Reshaping a minibinder against a Chloroflexota monooxygenase

The surface covered by the binder was a stretch of helix and loop on an antibiotic biosynthesis monooxygenase from Chloroflexota, where nonpolar side chains lay among charged ones, with strands at the edge. The binder was a largely helical protein of 80 residues. All structures were computed, and every verdict on binding was a prediction from scoring a modeled interface, not a measurement.

Target sequence: MTVTRIGETQAKPETANSLRNFLLSIIPMIKSSQGCESVILYQSHDDPTKFTMIEVWDNIESHQASVKNIPPEMLTEIRPLLASAPTGGYYTGVDQP

Starting binder sequence: SLSEAFILTEEQAKFLRKNPEDFLWGMFGFFSPSVSDELYIEVYEYLKELFPELEEIIKEILKEIAEEYGLEGAKEYLSQ

Modelled complex:
Amino acid sequence: MTVTRIGETQAKPETANSLRNFLLSIIPMIKSSQGCESVILYQSHDDPTKFTMIEVWDNIESHQASVKNIPPEMLTEIRPLLASAPTGGYYTGVDQP
Amino acid sequence: SLSEAFILTEEQAKFLRKNPEDFLWGMFGFFSPSVSDELYIEVYEYLKELFPELEEIIKEILKEIAEEYGLEGAKEYLSQ
Repeated sequence: MTVTRIGETQAKPETANSLRNFLLSIIPMIKSSQGCESVILYQSHDDPTKFTMIEVWDNIESHQASVKNIPPEMLTEIRPLLASAPTGGYYTGVDQP
Repeated sequence: SLSEAFILTEEQAKFLRKNPEDFLWGMFGFFSPSVSDELYIEVYEYLKELFPELEEIIKEILKEIAEEYGLEGAKEYLSQ
């Protein structure tokens, strides 16, 4: 069954737009990764520096393997935009009444 | 086994040698955070073999990341 990855990032007050643009720029690469079924980016309504990315993957291994597609130069670009370390977790669906 | 996501390409290895803090935080802090104690330890042992000249730097950076994400088993291992 698929797994849902929910990740959160927090920009500095002055880098919110830069972080938004960076996250938008990597979505095509994430979507093209083997095992990725969908990617949606949300910006928090109450705190515009906070972003949540919700991704559906075939399995956890596919998400972990997708990091291989990240160009090394991007690792330098994102670090100064963040106020704190990102968080993330894996979720599976719960049967709903 | 070590996932293919953590086996470095030649380009990634060159970048790590020049920018170990940015690389390790990017790969293990920003894009694939909080996997597990066991995987973190396996990644450390792998990187130690590839970059013996950078062992101390890699250890300290991975320890900082492990502390940030509450990976107590990895943090203890890296404190040896």

At the start, the binder's third helix and the loop after it laid F23, M27, F30 and F31 against a nonpolar patch formed by the target's V67, I70, L75, I78 and P86. The binder's E21 and D22 made salt bridges to target R79, while its first, second and fifth helices touched the surrounding surface. Each mutant was built on the current lead, the best design so far, and compared with it. The starting design was the first lead.

The substitution E68D left the ranking about where it was. In the binder's fifth helix, E68 had rested against target A85, which the shorter aspartate only grazed, and binder F30 picked up a contact with target F22. The contact with A85 seemed to matter little, and the lead stayed.

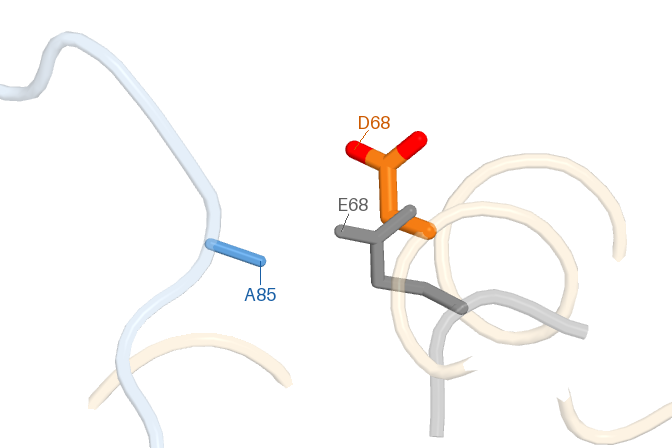
E68D beside target A85, with the old side chain in gray, the new one in orange and target residues in blue. These views use one predicted model apiece and draw its polar contacts as dashes; only those that persist from model to model count as bonds in the text.

A mutant combining D22H, F23S and P33Q ranked worse, and the model could not place it with confidence. Binder D22 had paired with target R79, F23 had lain against L75, and the loop residue P33 had brushed R5 and G88. Losing a negative charge and a large nonpolar side chain could both have hurt, but the effects could not be separated.

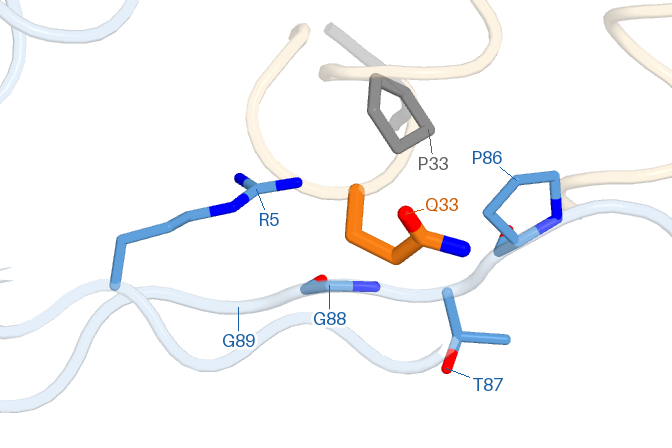
P33Q, laid onto the earlier pose, near target R5 and P86 through G89.

With Y69D, predicted binding was weaker. The tyrosine, in the fifth helix, had hydrogen bonded to the backbone of target P86, and the mutant had no reliable pose. Aspartate is much shorter and cannot donate that bond, which this arrangement of the binder may have needed.

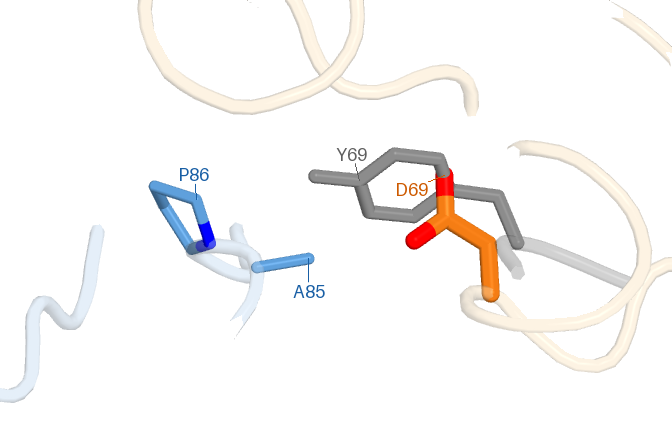
Y69D near target A85 and P86.

F15H, M27F and V35Q together were inferior by the score and left the binding position uncertain. F15, in the second helix, had covered target P72, M27 had met V67, and the loop residue V35 had no lasting target contact. A more polar ring at 15 or a stiffer, bulkier side chain at 27 might have spoiled the fit, though neither was tested alone.

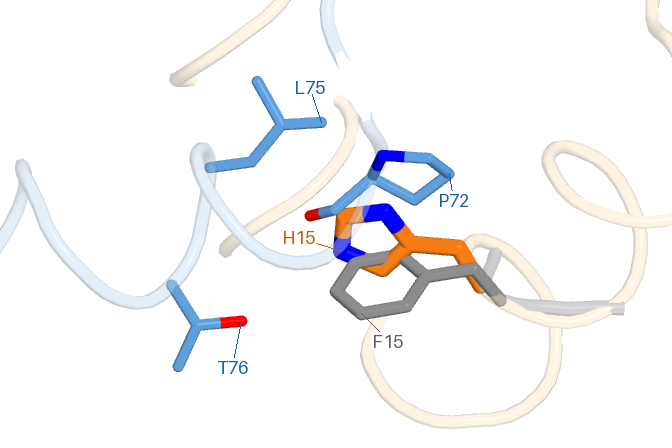
F15H, laid onto the earlier pose, near target P72, L75 and T76.

F31D made the binder less likely to bind, by the model. From its loop, the phenylalanine had nestled against target V67, I70 and L75, and with aspartate no dependable complex emerged. A charged group pays to shed its water, and these nonpolar neighbors probably offered nothing in return.

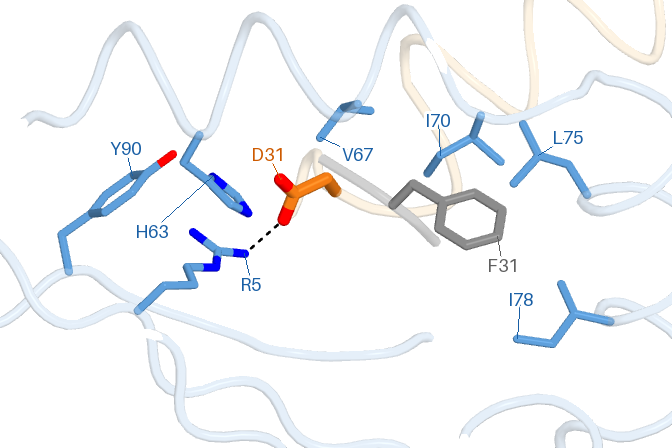
F31D among target R5, H63, V67, I70, L75, I78 and Y90.

The score hardly moved with F30L. Binder F30 had pressed on target I78 and P86, whereas leucine only skimmed I70 and L75, and the neighboring F31 lost its hold on those two residues. The contacts did not explain why this cost so little, although the position did remain nonpolar. The lead was unchanged.

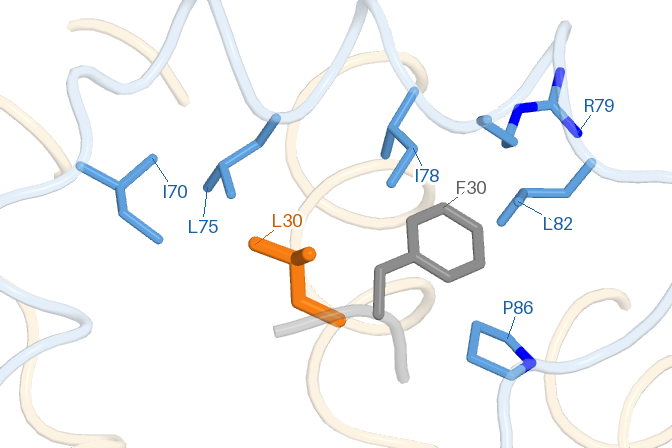
F30L near target I70, L75, I78, R79, L82 and P86.

E4D, in the first helix, ranked about level with the lead. Glutamate and aspartate both hydrogen bonded to target K68 through the binder's backbone, so side chain length had little apparent role.

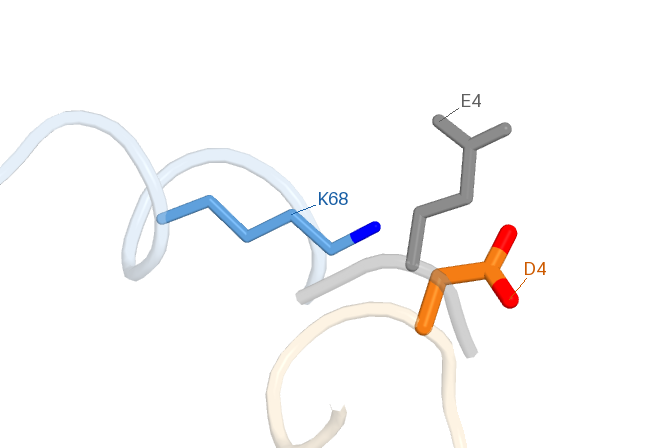
E4D beside target K68.

E4P likewise made no real difference to predicted binding. The backbone bond to target K68 survived, and binder F30 gained a contact with target F22. Proline lacks both a charge and a backbone NH, so neither seemed necessary here. The lead kept E4.

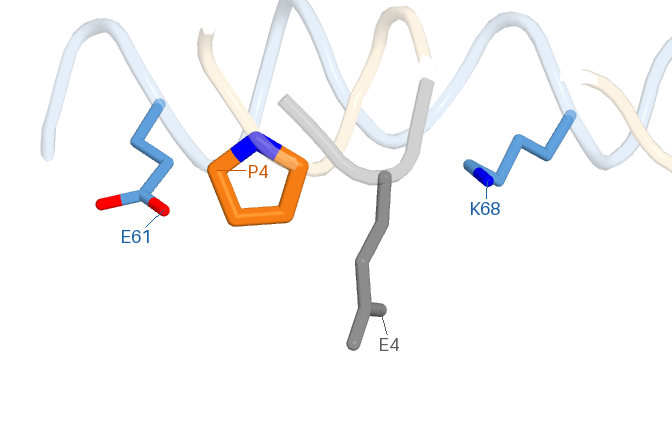
E4P near target E61 and K68.

The combination of E21M, F30G and Y69M ranked worse and had no trustworthy pose. It removed the side chains behind E21's salt bridge to target R79, F30's packing against I78 and P86, and Y69's hydrogen bond to P86. Glycine also tends to destabilize a helix, so there were several possible causes.

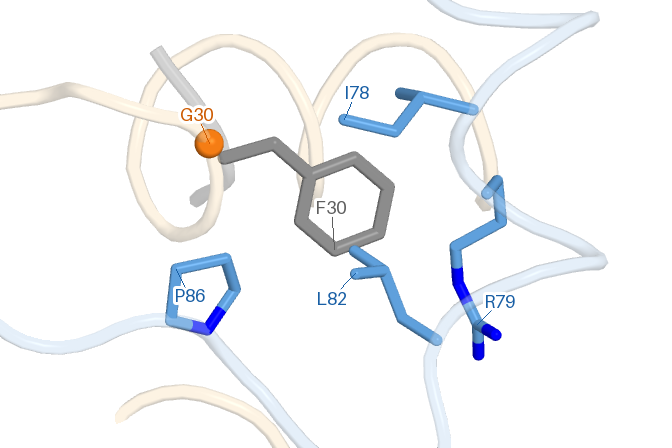
F30G near target I78, R79, L82 and P86.

P33A was neither superior nor inferior by the score. Proline had only brushed target R5 and G88, while alanine made a backbone hydrogen bond to R5, and binder Q12 bonded to the backbone of K68. Added hydrogen bonds may gain little when they replace bonds to water, and the substitution was not kept.

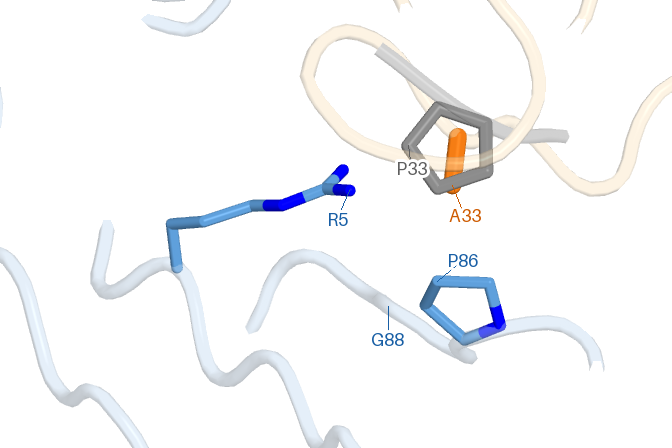
P33A near target R5, P86 and G88.

A mutant carrying F23M, G29V and F31D ranked better and became the current lead. In the third helix, M23 took over the contact with target L75, and V29 settled against P86, which glycine had hardly reached. D31 gave up the phenylalanine's packing and lay loosely near R5, H63, Q64, V67 and Y90.

The whole binder also shifted. Its I7 made a backbone hydrogen bond to target K68, D22 bonded to T76 and W25 reached I78, while E21 stopped packing on R79, M27 left V67 and F30 left P86. Since F31D alone had been unfavorable, the other two substitutions plausibly supported a new pose that tolerated it, but this mutant could not apportion the credit.

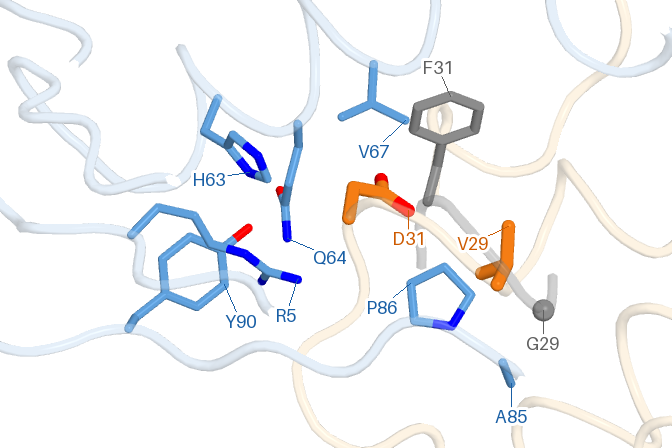
F31D and G29V near target R5, H63, Q64, V67, A85, P86 and Y90, with the old binder laid onto the new pose.

Predicted binding was far weaker after the reversion M23F. Methionine had fitted against target L75, and with phenylalanine the model found no convincing placement. The starting design had accommodated that ring, so the need for methionine appeared to belong to the new background, where a flexible chain may have fitted a space that a rigid ring could not.

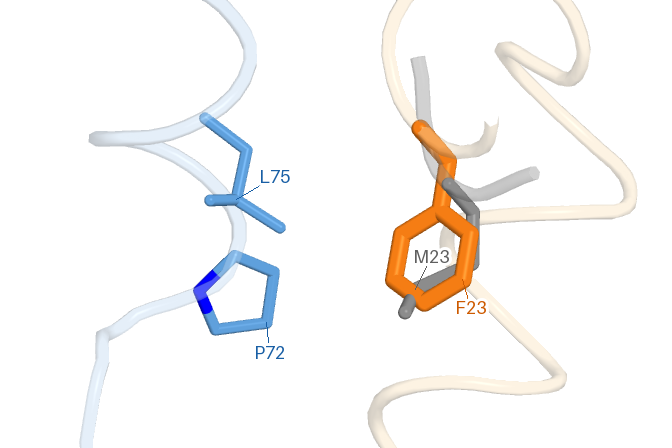
M23F near target P72 and L75.

Y69D, made this time on the shifted lead, was superior by the score and was carried forward. Here the tyrosine had been resting on target A85 rather than bonding to P86, and aspartate made no persistent contact. Elsewhere, binder N19 gained a hydrogen bond to T76 and E21 a backbone bond to R79, while F30 lost a backbone bond to R5. Removing a ring that had lost its earlier job may have let the binder settle, which would explain why one substitution had opposite effects in two backgrounds.

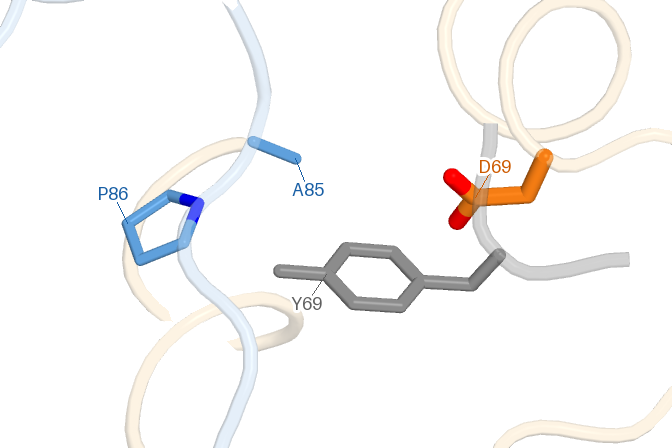
Y69D beside target A85 and P86.

G26L left the binder much less likely to bind, by the model, with no well-defined pose. The glycine sat on the target-facing side of the third helix, just touching target L75. Its lack of a side chain probably allowed a close approach that leucine obstructed.

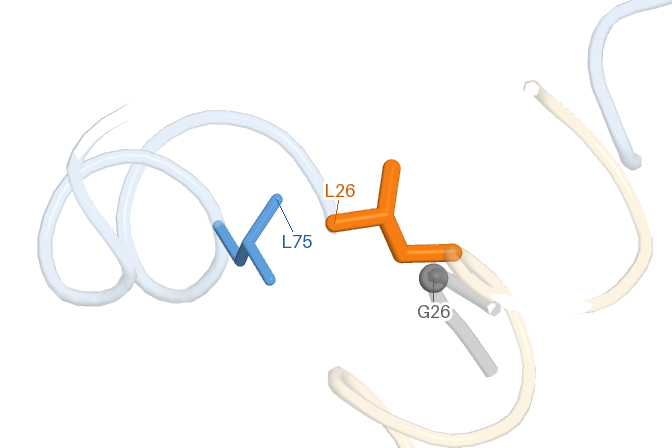
G26L beside target L75.

D22V ranked far worse. The aspartate had packed against and hydrogen bonded to target T76 while forming a salt bridge with R79. Valine can make neither polar interaction, and the mutant could not be placed reliably, suggesting that D22 anchored this end of the third helix.

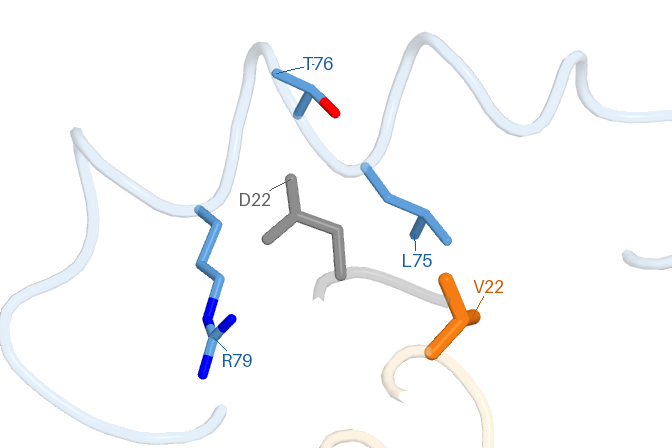
D22V, laid onto the earlier pose, near target L75, T76 and R79.

With F15V, predicted binding became much weaker. Valine still touched target P72 and E73, as phenylalanine had, but the binder moved. Its E11 left P72, N19 lost its bond to T76 and E21 lost its backbone bond to R79. A new salt bridge from E21 to R79 and contact between F30 and I70 did not compensate. The broad ring, well suited to lying over a proline, may have set the spacing for its neighbors.

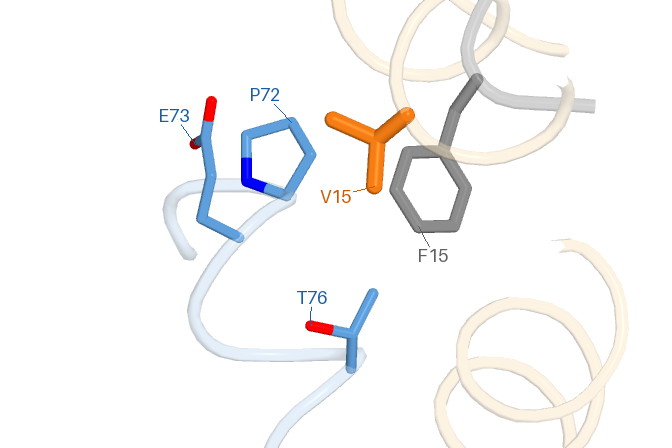
F15V near target P72, E73 and T76.

Together, F15L, N19E and F30E were far inferior by the score and yielded no credible pose. The lead had used F15 to cover target P72 and E73, N19 to bond to T76, and F30 to pack against L75 and P86. A charge facing the nonpolar patch was a plausible liability, as was losing the ring at 15, but no single cause was established.

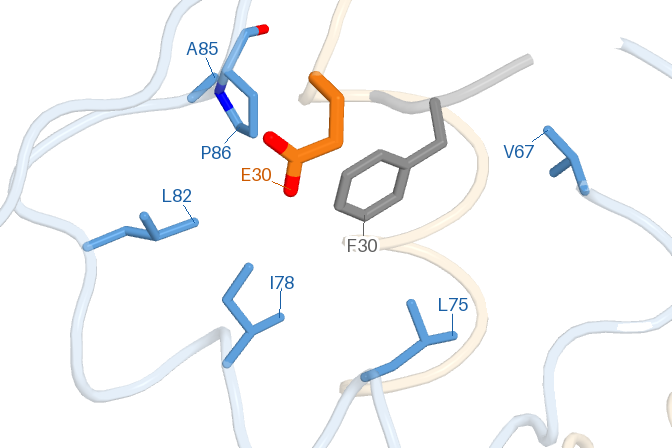
F30E, laid onto the earlier pose, near target V67, L75, I78, L82, A85 and P86.

The reversion D31F made the binder more likely to bind, by the model, and gave a new lead. Aspartate had only grazed target Q64 and V67, whereas phenylalanine packed against V67 and L75. Binder T9 also reached K68 and F30 reached I78, though V29 left P86. The ring was thus preferred to aspartate in both backgrounds, suggesting that F31D had been a passenger in the earlier improvement.

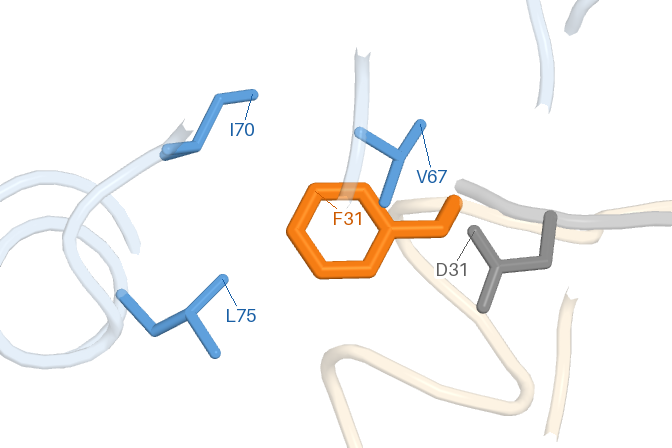
D31F near target V67, I70 and L75.

A mutant with E4N, N19S and P33T ranked much worse. N4 kept the backbone bond to target K68 and T33 stayed in light contact with the region around P86, but S19 lost asparagine's bond to T76. The pose shifted, breaking binder D22's bond to T76 and pulling W25 off L75 and I78, despite new contacts from S3 to Q64, F15 to T76 and E21 to R79. The shorter side chain at 19 was a reasonable suspect, though it was not isolated.

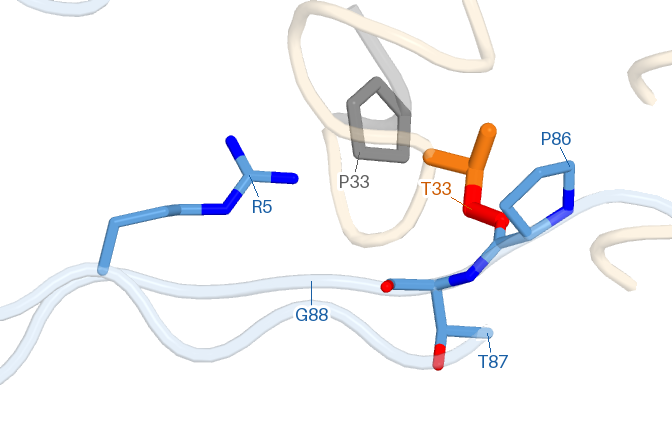
P33T near target R5, P86, T87 and G88.

The best design overall was therefore the lead obtained with D31F, which differed from the start by F23M, G29V and Y69D. It ranked far better than the starting design, and its interface was predicted with confidence.

Final binder sequence: SLSEAFILTEEQAKFLRKNPEDMLWGMFVFFSPSVSDELYIEVYEYLKELFPELEEIIKEILKEIAEEDGLEGAKEYLSQ

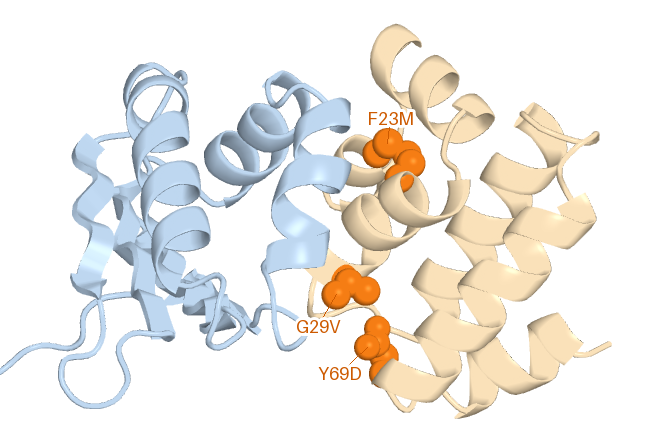
The whole final complex, with the target in pale blue, the binder in pale orange and side chains that differ from the start as orange spheres.

The predictions favored a binder that covered the target's V67, L75, I78, L82 and P86 with well-fitted nonpolar side chains: flexible methionine at binder position 23, tryptophan at 25, and phenylalanine at 30 and 31, with glycine at 26 leaving room. V29 lay against target A85, although its own contribution was never isolated. Around this center, they favored an aromatic ring at 15 over target P72, aspartate at 22 for T76 and R79, and probably asparagine at 19 for T76. Target K68 was held largely through the binder's backbone, and position 4 tolerated different side chains.

The choices to avoid were bulk at 26, a small side chain at 15, loss of the carboxylate at 22, and a negative charge at 31 or, less certainly, at 30. Once the pose had shifted, the model also disfavored the original aromatic rings at 23 and 69, so the preferred side chain at those positions depended on how the binder sat on the target.